Researcher: The target is a DsrE/DsrF-like family protein: MGSQLKVLVILSSSDIDKILTGLLWSTNAFKYKWVSDLKLVFFGPSEKFLSLKDKRVLDALKQFLSYANQKPLACKFLAEQDGTLNELQTVSSELGIDVVYVGSKISSYLSEGYVPLVF

The starting design is a 75-residue minibinder: SKEEMEKYFAIFYAVFVAMIDEMGAGLSEATKAEARQMIYDKQKEKMKGVTSKKDMNPMFDELEIDMFKFIKAKQ

Computed backbone of the complex, before any changes:
Amino acid sequence: MGSQLKVLVILSSSDIDKILTGLLWSTNAFKYKWVSDLKLVFFGPSEKFLSLKDKRVLDALKQFLSYANQKPLACKFLAEQDGTLNELQTVSSELGIDVVYVGSKISSYLSEGYVPLVF
Amino acid sequence: SKEEMEKYFAIFYAVFVAMIDEMGAGLSEATKAEARQMIYDKQKEKMKGVTSKKDMNPMFDELEIDMFKFIKAKQ
Repeated sequence: MGSQLKVLVILSSSDIDKILTGLLWSTNAFKYKWVSDLKLVFFGPSEKFLSLKDKRVLDALKQFLSYANQKPLACKFLAEQDGTLNELQTVSSELGIDVVYVGSKISSYLSEGYVPLVF
Repeated sequence: SKEEMEKYFAIFYAVFVAMIDEMGAGLSEATKAEARQMIYDKQKEKMKGVTSKKDMNPMFDELEIDMFKFIKAKQ
């Protein structure tokens, strides 16, 4: 059942417990092959955990990246509006995360049949 | 087809509802309900001009901006 599943994980919350849960779920989904594909997107207040280099989020994200075969995305528009774009770009470059306008990416994934999970 | 477009409408709306809940966590439920209604109405209107999956991407971007502006104005 889960091996045919394509999932879009959107990390949005300002609640760090939700973000850490989403990252753990995403890591386990790759590690144990619960899904055939998973896209990870930071979109919302959660981006501040990246910009401020929150150790707990970065450690969990690095663990995800050790299993993942593709780059996560973070939203450029919200970082521009919050004035955190430079900080977000610096951390994202170090981690291999693309900072882009994500709205059309989310739309494309949903149209391709990815099941959305929002944390 | 009409069925496919209705399916994508529902999926997109569900994602926006979840995003409103997260981005608007400090707002009253009444204000979040206003945001949901605003997005529903705008999505319904924008879908009238959508003839293919490719047309849906710009619509999503526009709704994202509309959602953000509404929430910021209420904070």

Where does it sit?

Modeller: Its first and third helices cover a site that combines the target's nonpolar Phe43, Phe77, Leu110, Pro116 and Val118 with a serine-rich helix. The structures, and every effect on binding, are computational predictions rather than measurements.

Researcher: How does A10K/A25E/A35L/K46M change binding?

Modeller: It erodes predicted binding. None of these binder positions had a steady target contact, so contacts don't explain why the variant lacks a reliable pose.

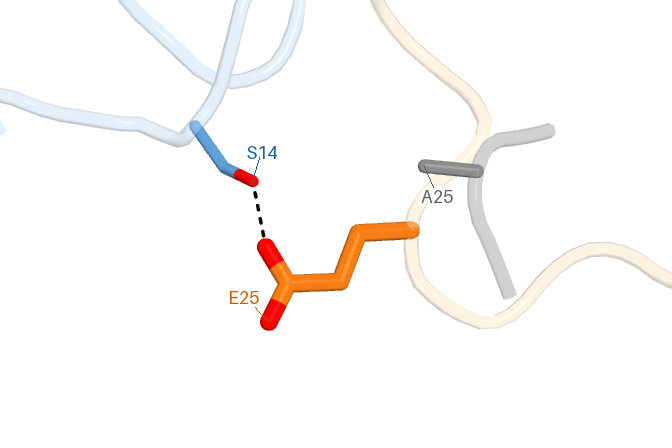
A25E near target Ser14, with the old side chain gray, the new one orange and the target blue. These views use one predicted model apiece and draw its polar contacts as dashes; some don't hold up in repeat predictions, and the text doesn't count them.

Researcher: Does V15W/M19D undermine what the starting design does well?

Modeller: Yes, severely, in the prediction. Binder Val15 lay against target Leu110 and Pro116, and binder Met19 against target Phe43; now the placement is uncertain. Added bulk or charge may disrupt this nonpolar patch.

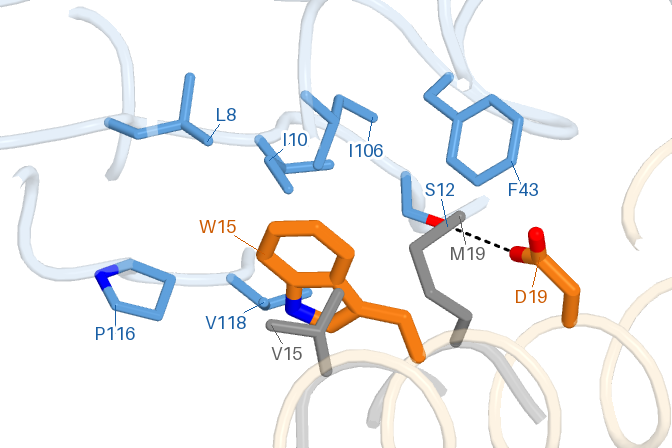
V15W/M19D with target Phe43, Pro116 and Val118.

Researcher: Can you tell me whether Y8L damages the interface?

Modeller: No, binding is predicted to benefit, and this becomes the working design. Leucine gives up tyrosine's hydrogen bond to the target's Ser111 backbone but still touches that residue. Binder Ile11 reaches target Pro116, and binder Asn57 and Asp61 gain hydrogen bonds, so the helices may settle better.

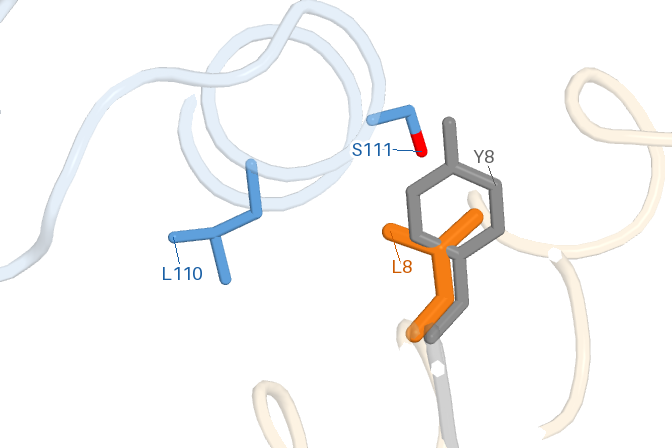
Y8L beside target Leu110 and Ser111.

Researcher: Briefly, what does L8Q/I11V/M19G/F68V do?

Modeller: It sharply erodes predicted binding. Binder Gln8 hydrogen-bonds to target Ser107 and both valines keep their predecessors' partners, but glycine abandons target Phe43. Lost nonpolar bulk may outweigh the new bonding.

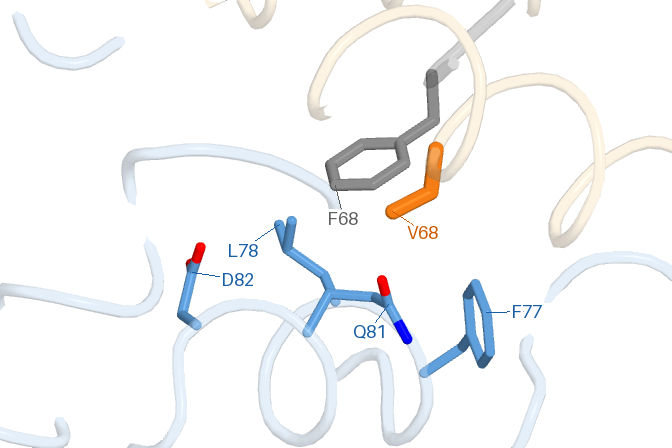
F68V with target Phe77, Leu78 and Gln81.

Researcher: Does M56L/D61G undermine the working design?

Modeller: No, it keeps pace in the prediction, but isn't adopted. Binder Leu56 only grazes the target, and glycine loses aspartate's contacts with target Gly103 and Ser104, suggesting those are dispensable.

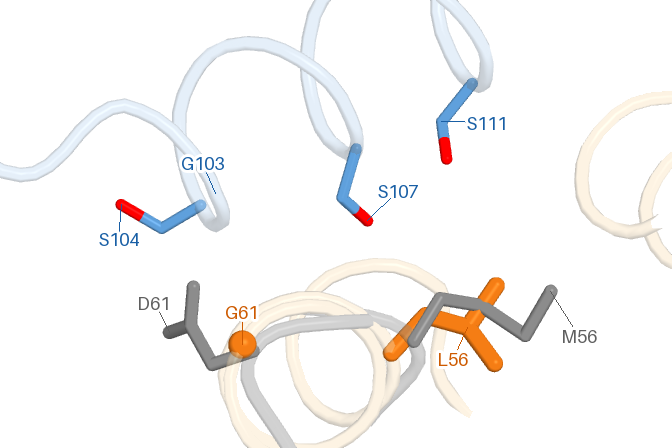
M56L/D61G with target Gly103, Ser104, Ser107 and Ser111.

Researcher: Would V15K/A18L/K53R/F60Y damage the interface?

Modeller: Yes, predicted binding suffers greatly, and no dependable pose emerges. Binder Val15, Ala18 and Phe60 all met nonpolar target residues, where charge or crowding could be costly, but no single cause is isolated.

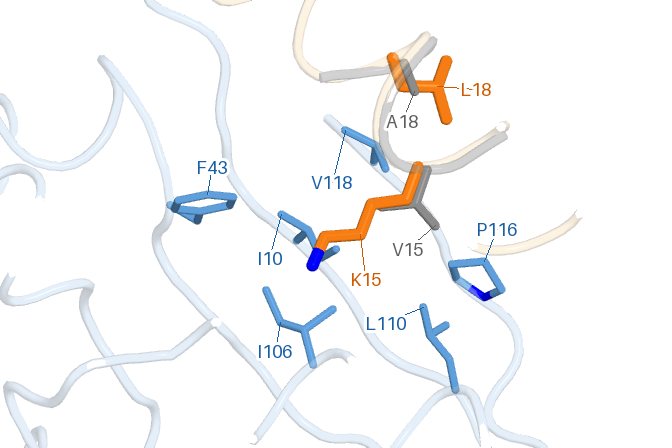
V15K/A18L laid onto the earlier design's pose, with target Leu110, Pro116 and Val118.

Researcher: Explain how L8F/V15I/F60I/E64D changes binding.

Modeller: Predicted binding falls steeply, leaving the pose unresolved. The original side chains touched target Ser111, Leu110, Ile106 and Phe43, respectively. Each substitution keeps its chemical class, so shape probably matters.

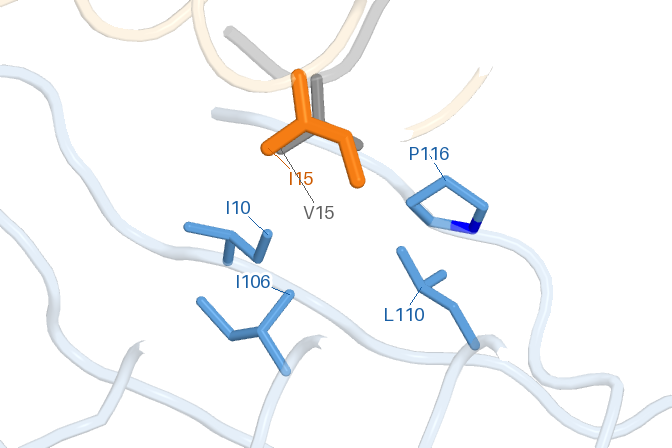
V15I among target Ile10, Ile106, Leu110 and Pro116.

Researcher: Does M23T/K53L undercut the working design?

Modeller: Yes, the predicted loss is large. Binder Met23 covered target Phe43, Gly44 and Pro45, whereas threonine only brushes Ser12 and Pro45. Binder Leu53 cannot make lysine's hydrogen bond to the target's Ser111 backbone. Either loss could matter.

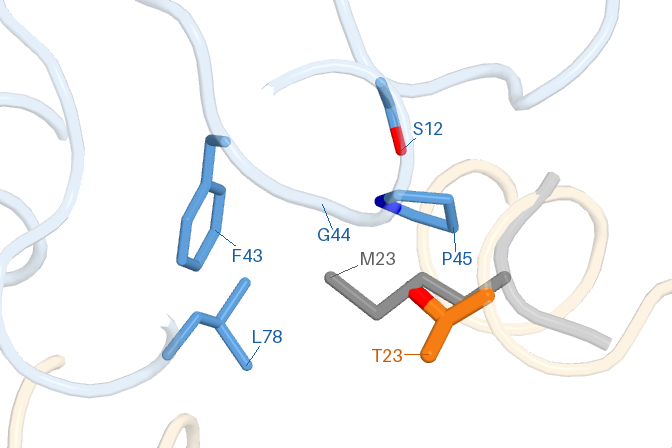
M23T with target Ser12, Phe43, Gly44 and Pro45.

Researcher: Can you say whether E6D harms the interface?

Modeller: No, binding is expected to hold, and the working design stays unchanged. Neither side chain steadily touches the target.

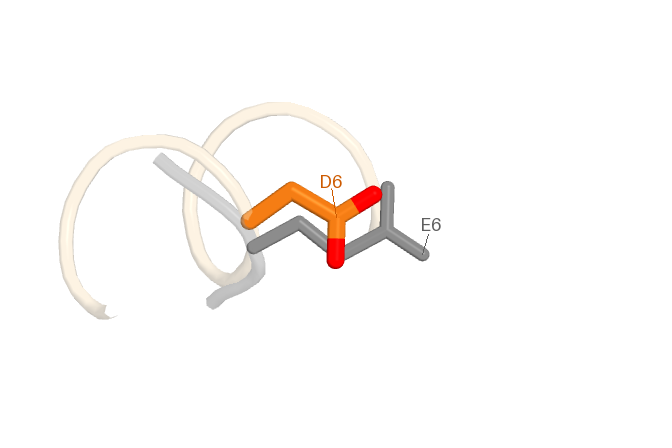
E6D, with no target residue near enough to draw.

Researcher: How does I11L/M19Y/M23E/N57S affect binding?

Modeller: It greatly weakens predicted binding, with no trustworthy placement. Both binder methionines met target Phe43, and binder Asn57 hydrogen-bonded to target Ser107 and Ser108. Charge beside the ring, or serine's shorter reach, may contribute.

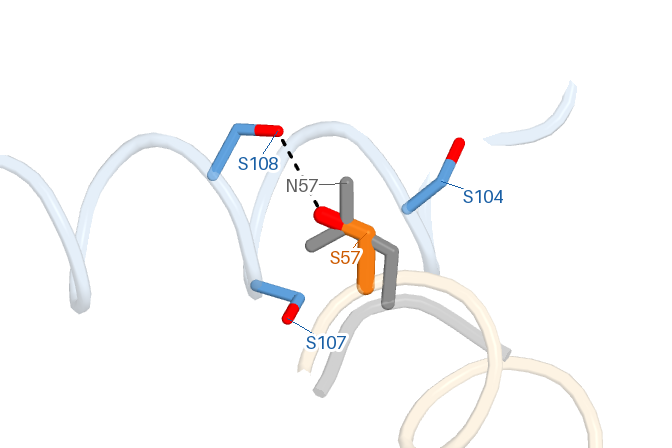
N57S with target Ser104, Ser107 and Ser108.

Researcher: Does E64Q/M67S undermine what already works?

Modeller: Yes, modelled binding declines. Binder Gln64 still meets target Phe43, but binder Ser67 loses methionine's contact with it, plausibly leaving the ring less covered.

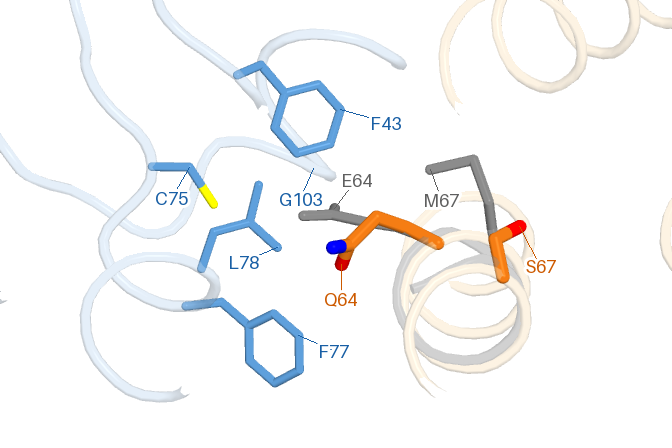
E64Q/M67S with target Phe43 and Gly103.

Researcher: Would M67V/F68H harm the interface?

Modeller: Yes, binding is predicted to suffer badly. Binder residue 67 again loses target Phe43, while histidine keeps target Phe77 and Leu78 but not Gln81. The smaller side chains probably fill this region less well.

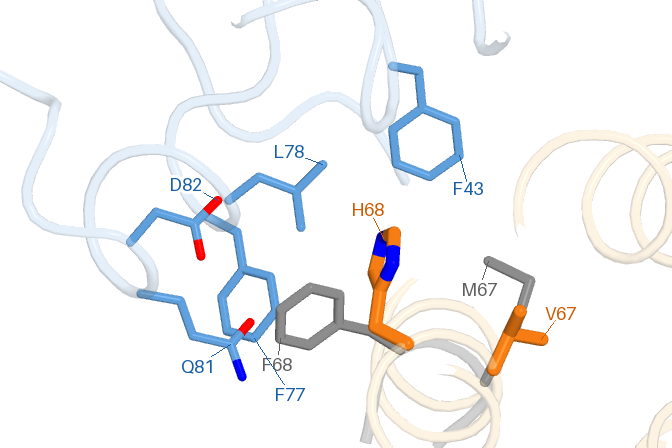
M67V/F68H with target Phe43, Phe77, Leu78 and Gln81.

Researcher: What does E22W/M56N/N57Y/D61T do to binding?

Modeller: It erodes it heavily in the prediction, and the pose becomes uncertain. Binder Glu22 formed a salt bridge with target Lys18, and binder Asn57 bonded to target serines. Large aromatics may suit neither polar spot.

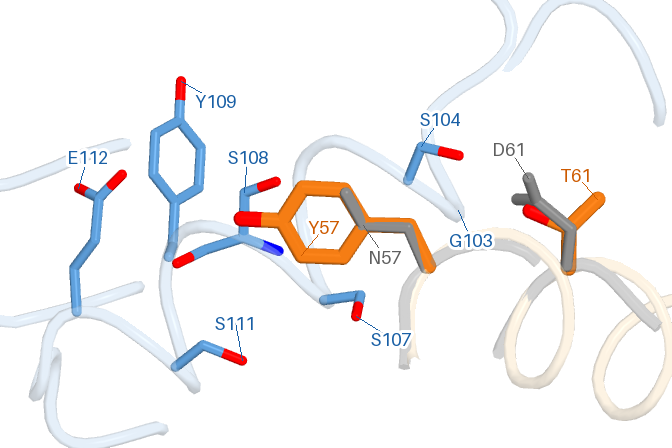
N57Y/D61T laid onto the earlier design's pose, with target Ser104, Ser107 and Ser108.

Researcher: Does E64M/F68Y undermine the working design?

Modeller: No, it is predicted to build on it, and both substitutions are kept. Binder Met64 trades a hydrogen bond to the target's Gly103 backbone for packing against Gly103 and Ile106, while retaining Phe43. Binder Tyr68 leaves target Phe77 but hydrogen-bonds to Asp82. Either the nonpolar fit or the new hydroxyl could be responsible.

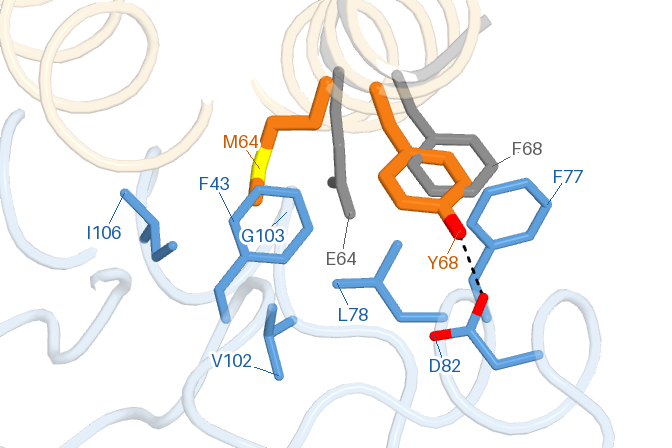
E64M/F68Y with target Phe43, Asp82, Gly103 and Ile106.

Researcher: Can you tell me whether E6D/I11Q/P58E/K69M damages the interface?

Modeller: No, predicted binding benefits, and all four carry forward. Binder Met69 rests on target Phe77, which lysine only grazed, and binder Lys72 gains a hydrogen bond to the target's Gln81 backbone. That may offset binder Gln11's fainter contact with target Leu110. Binder positions 6 and 58 make no steady contact.

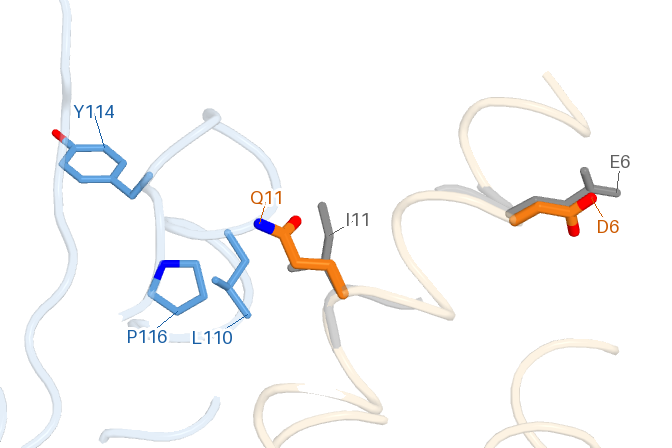
E6D/I11Q with target Leu110, Tyr114 and Pro116.

Researcher: How does F60I/I65L change binding?

Modeller: It lowers predicted binding. Binder Leu65 keeps target Phe77, but binder Ile60 loses target Ile106 and Leu110, suggesting the ring's reach is useful.

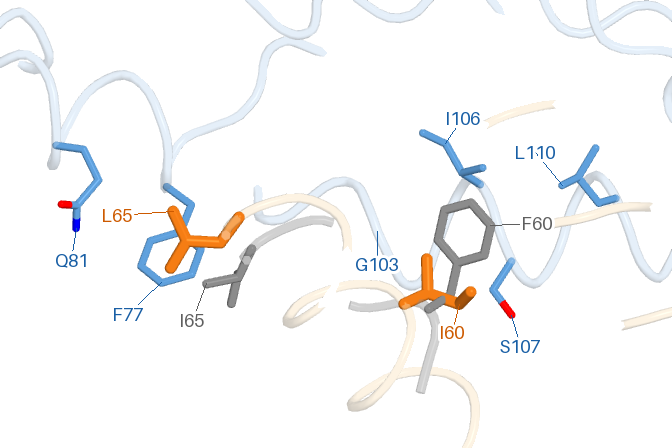
F60I/I65L with target Phe77, Ile106 and Leu110.

Researcher: Does A18I undercut the working design?

Modeller: Yes, by a wide predicted margin. Isoleucine touches target Val118 as alanine did, but binder Met23 loses target Gly44 and Pro45. The extra bulk may shift the first helix.

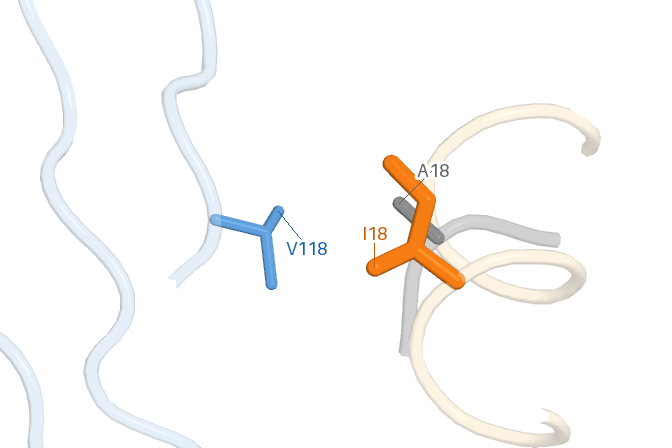
A18I beside target Val118.

Researcher: Would Q11I/Y13E damage the interface?

Modeller: No, binding is expected to benefit, and both are kept. Binder Ile11 sits against target Leu110 and Pro116, where glutamine only skimmed Leu110. Binder position 13 has no steady contact either way, so restored packing is the likelier explanation, though it isn't isolated.

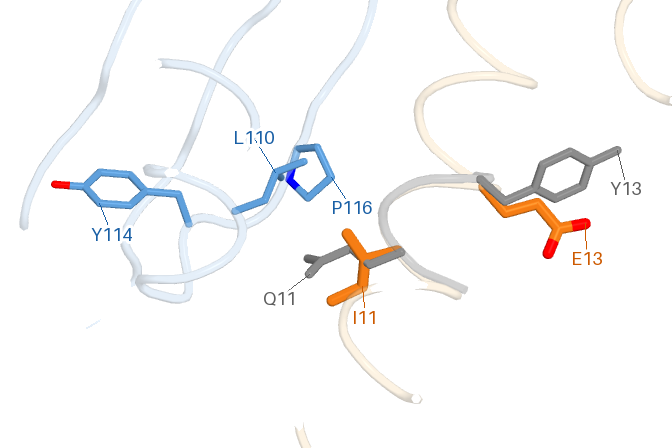
Q11I/Y13E with target Leu110, Tyr114 and Pro116.

Researcher: Which design is best overall?

Modeller: That last variant, predicted to be far better than the start. It carries E6D/Y8L/Y13E/P58E/E64M/F68Y/K69M: SKEEMDKLFAIFEAVFVAMIDEMGAGLSEATKAEARQMIYDKQKEKMKGVTSKKDMNEMFDELMIDMYMFIKAKQ

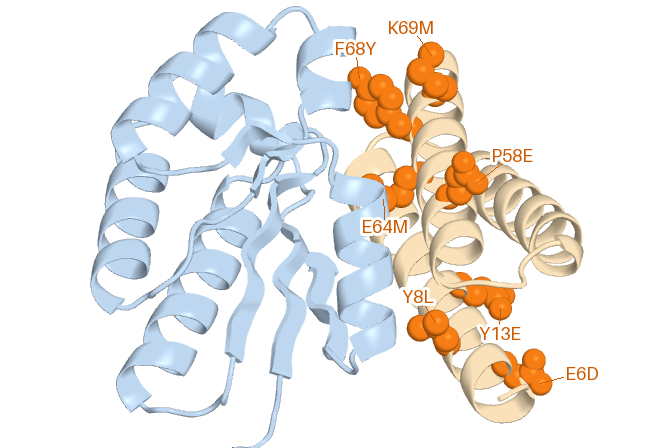
The final complex, with the target pale blue, the binder pale orange and side chains that differ from the start as orange spheres.

Researcher: What does this target want from a binder?

Modeller: The predictions favor a closely fitted nonpolar core. On the binder's first helix, that means Leu8, Ile11, Phe12 and Val15 around target Leu110, and a small Ala18 against target Val118. Binder methionines at 19, 23, 64 and 67 surround target Phe43, while binder Phe60 spans target Ile106 and Leu110.

At the edges they favor matched polar partners: binder Glu22 with target Lys18, binder Lys53 with target Glu112, binder Asn57 with target Ser107 and Ser108, and binder Tyr68 and Lys72 with target Asp82. Binder positions 6, 56 and 61 appear more tolerant.

They disfavor a bulky residue at binder position 18. Bulk or charge at 15, shortening the methionines around target Phe43, and replacing binder Phe60 also look unfavorable, though that evidence comes from combined substitutions.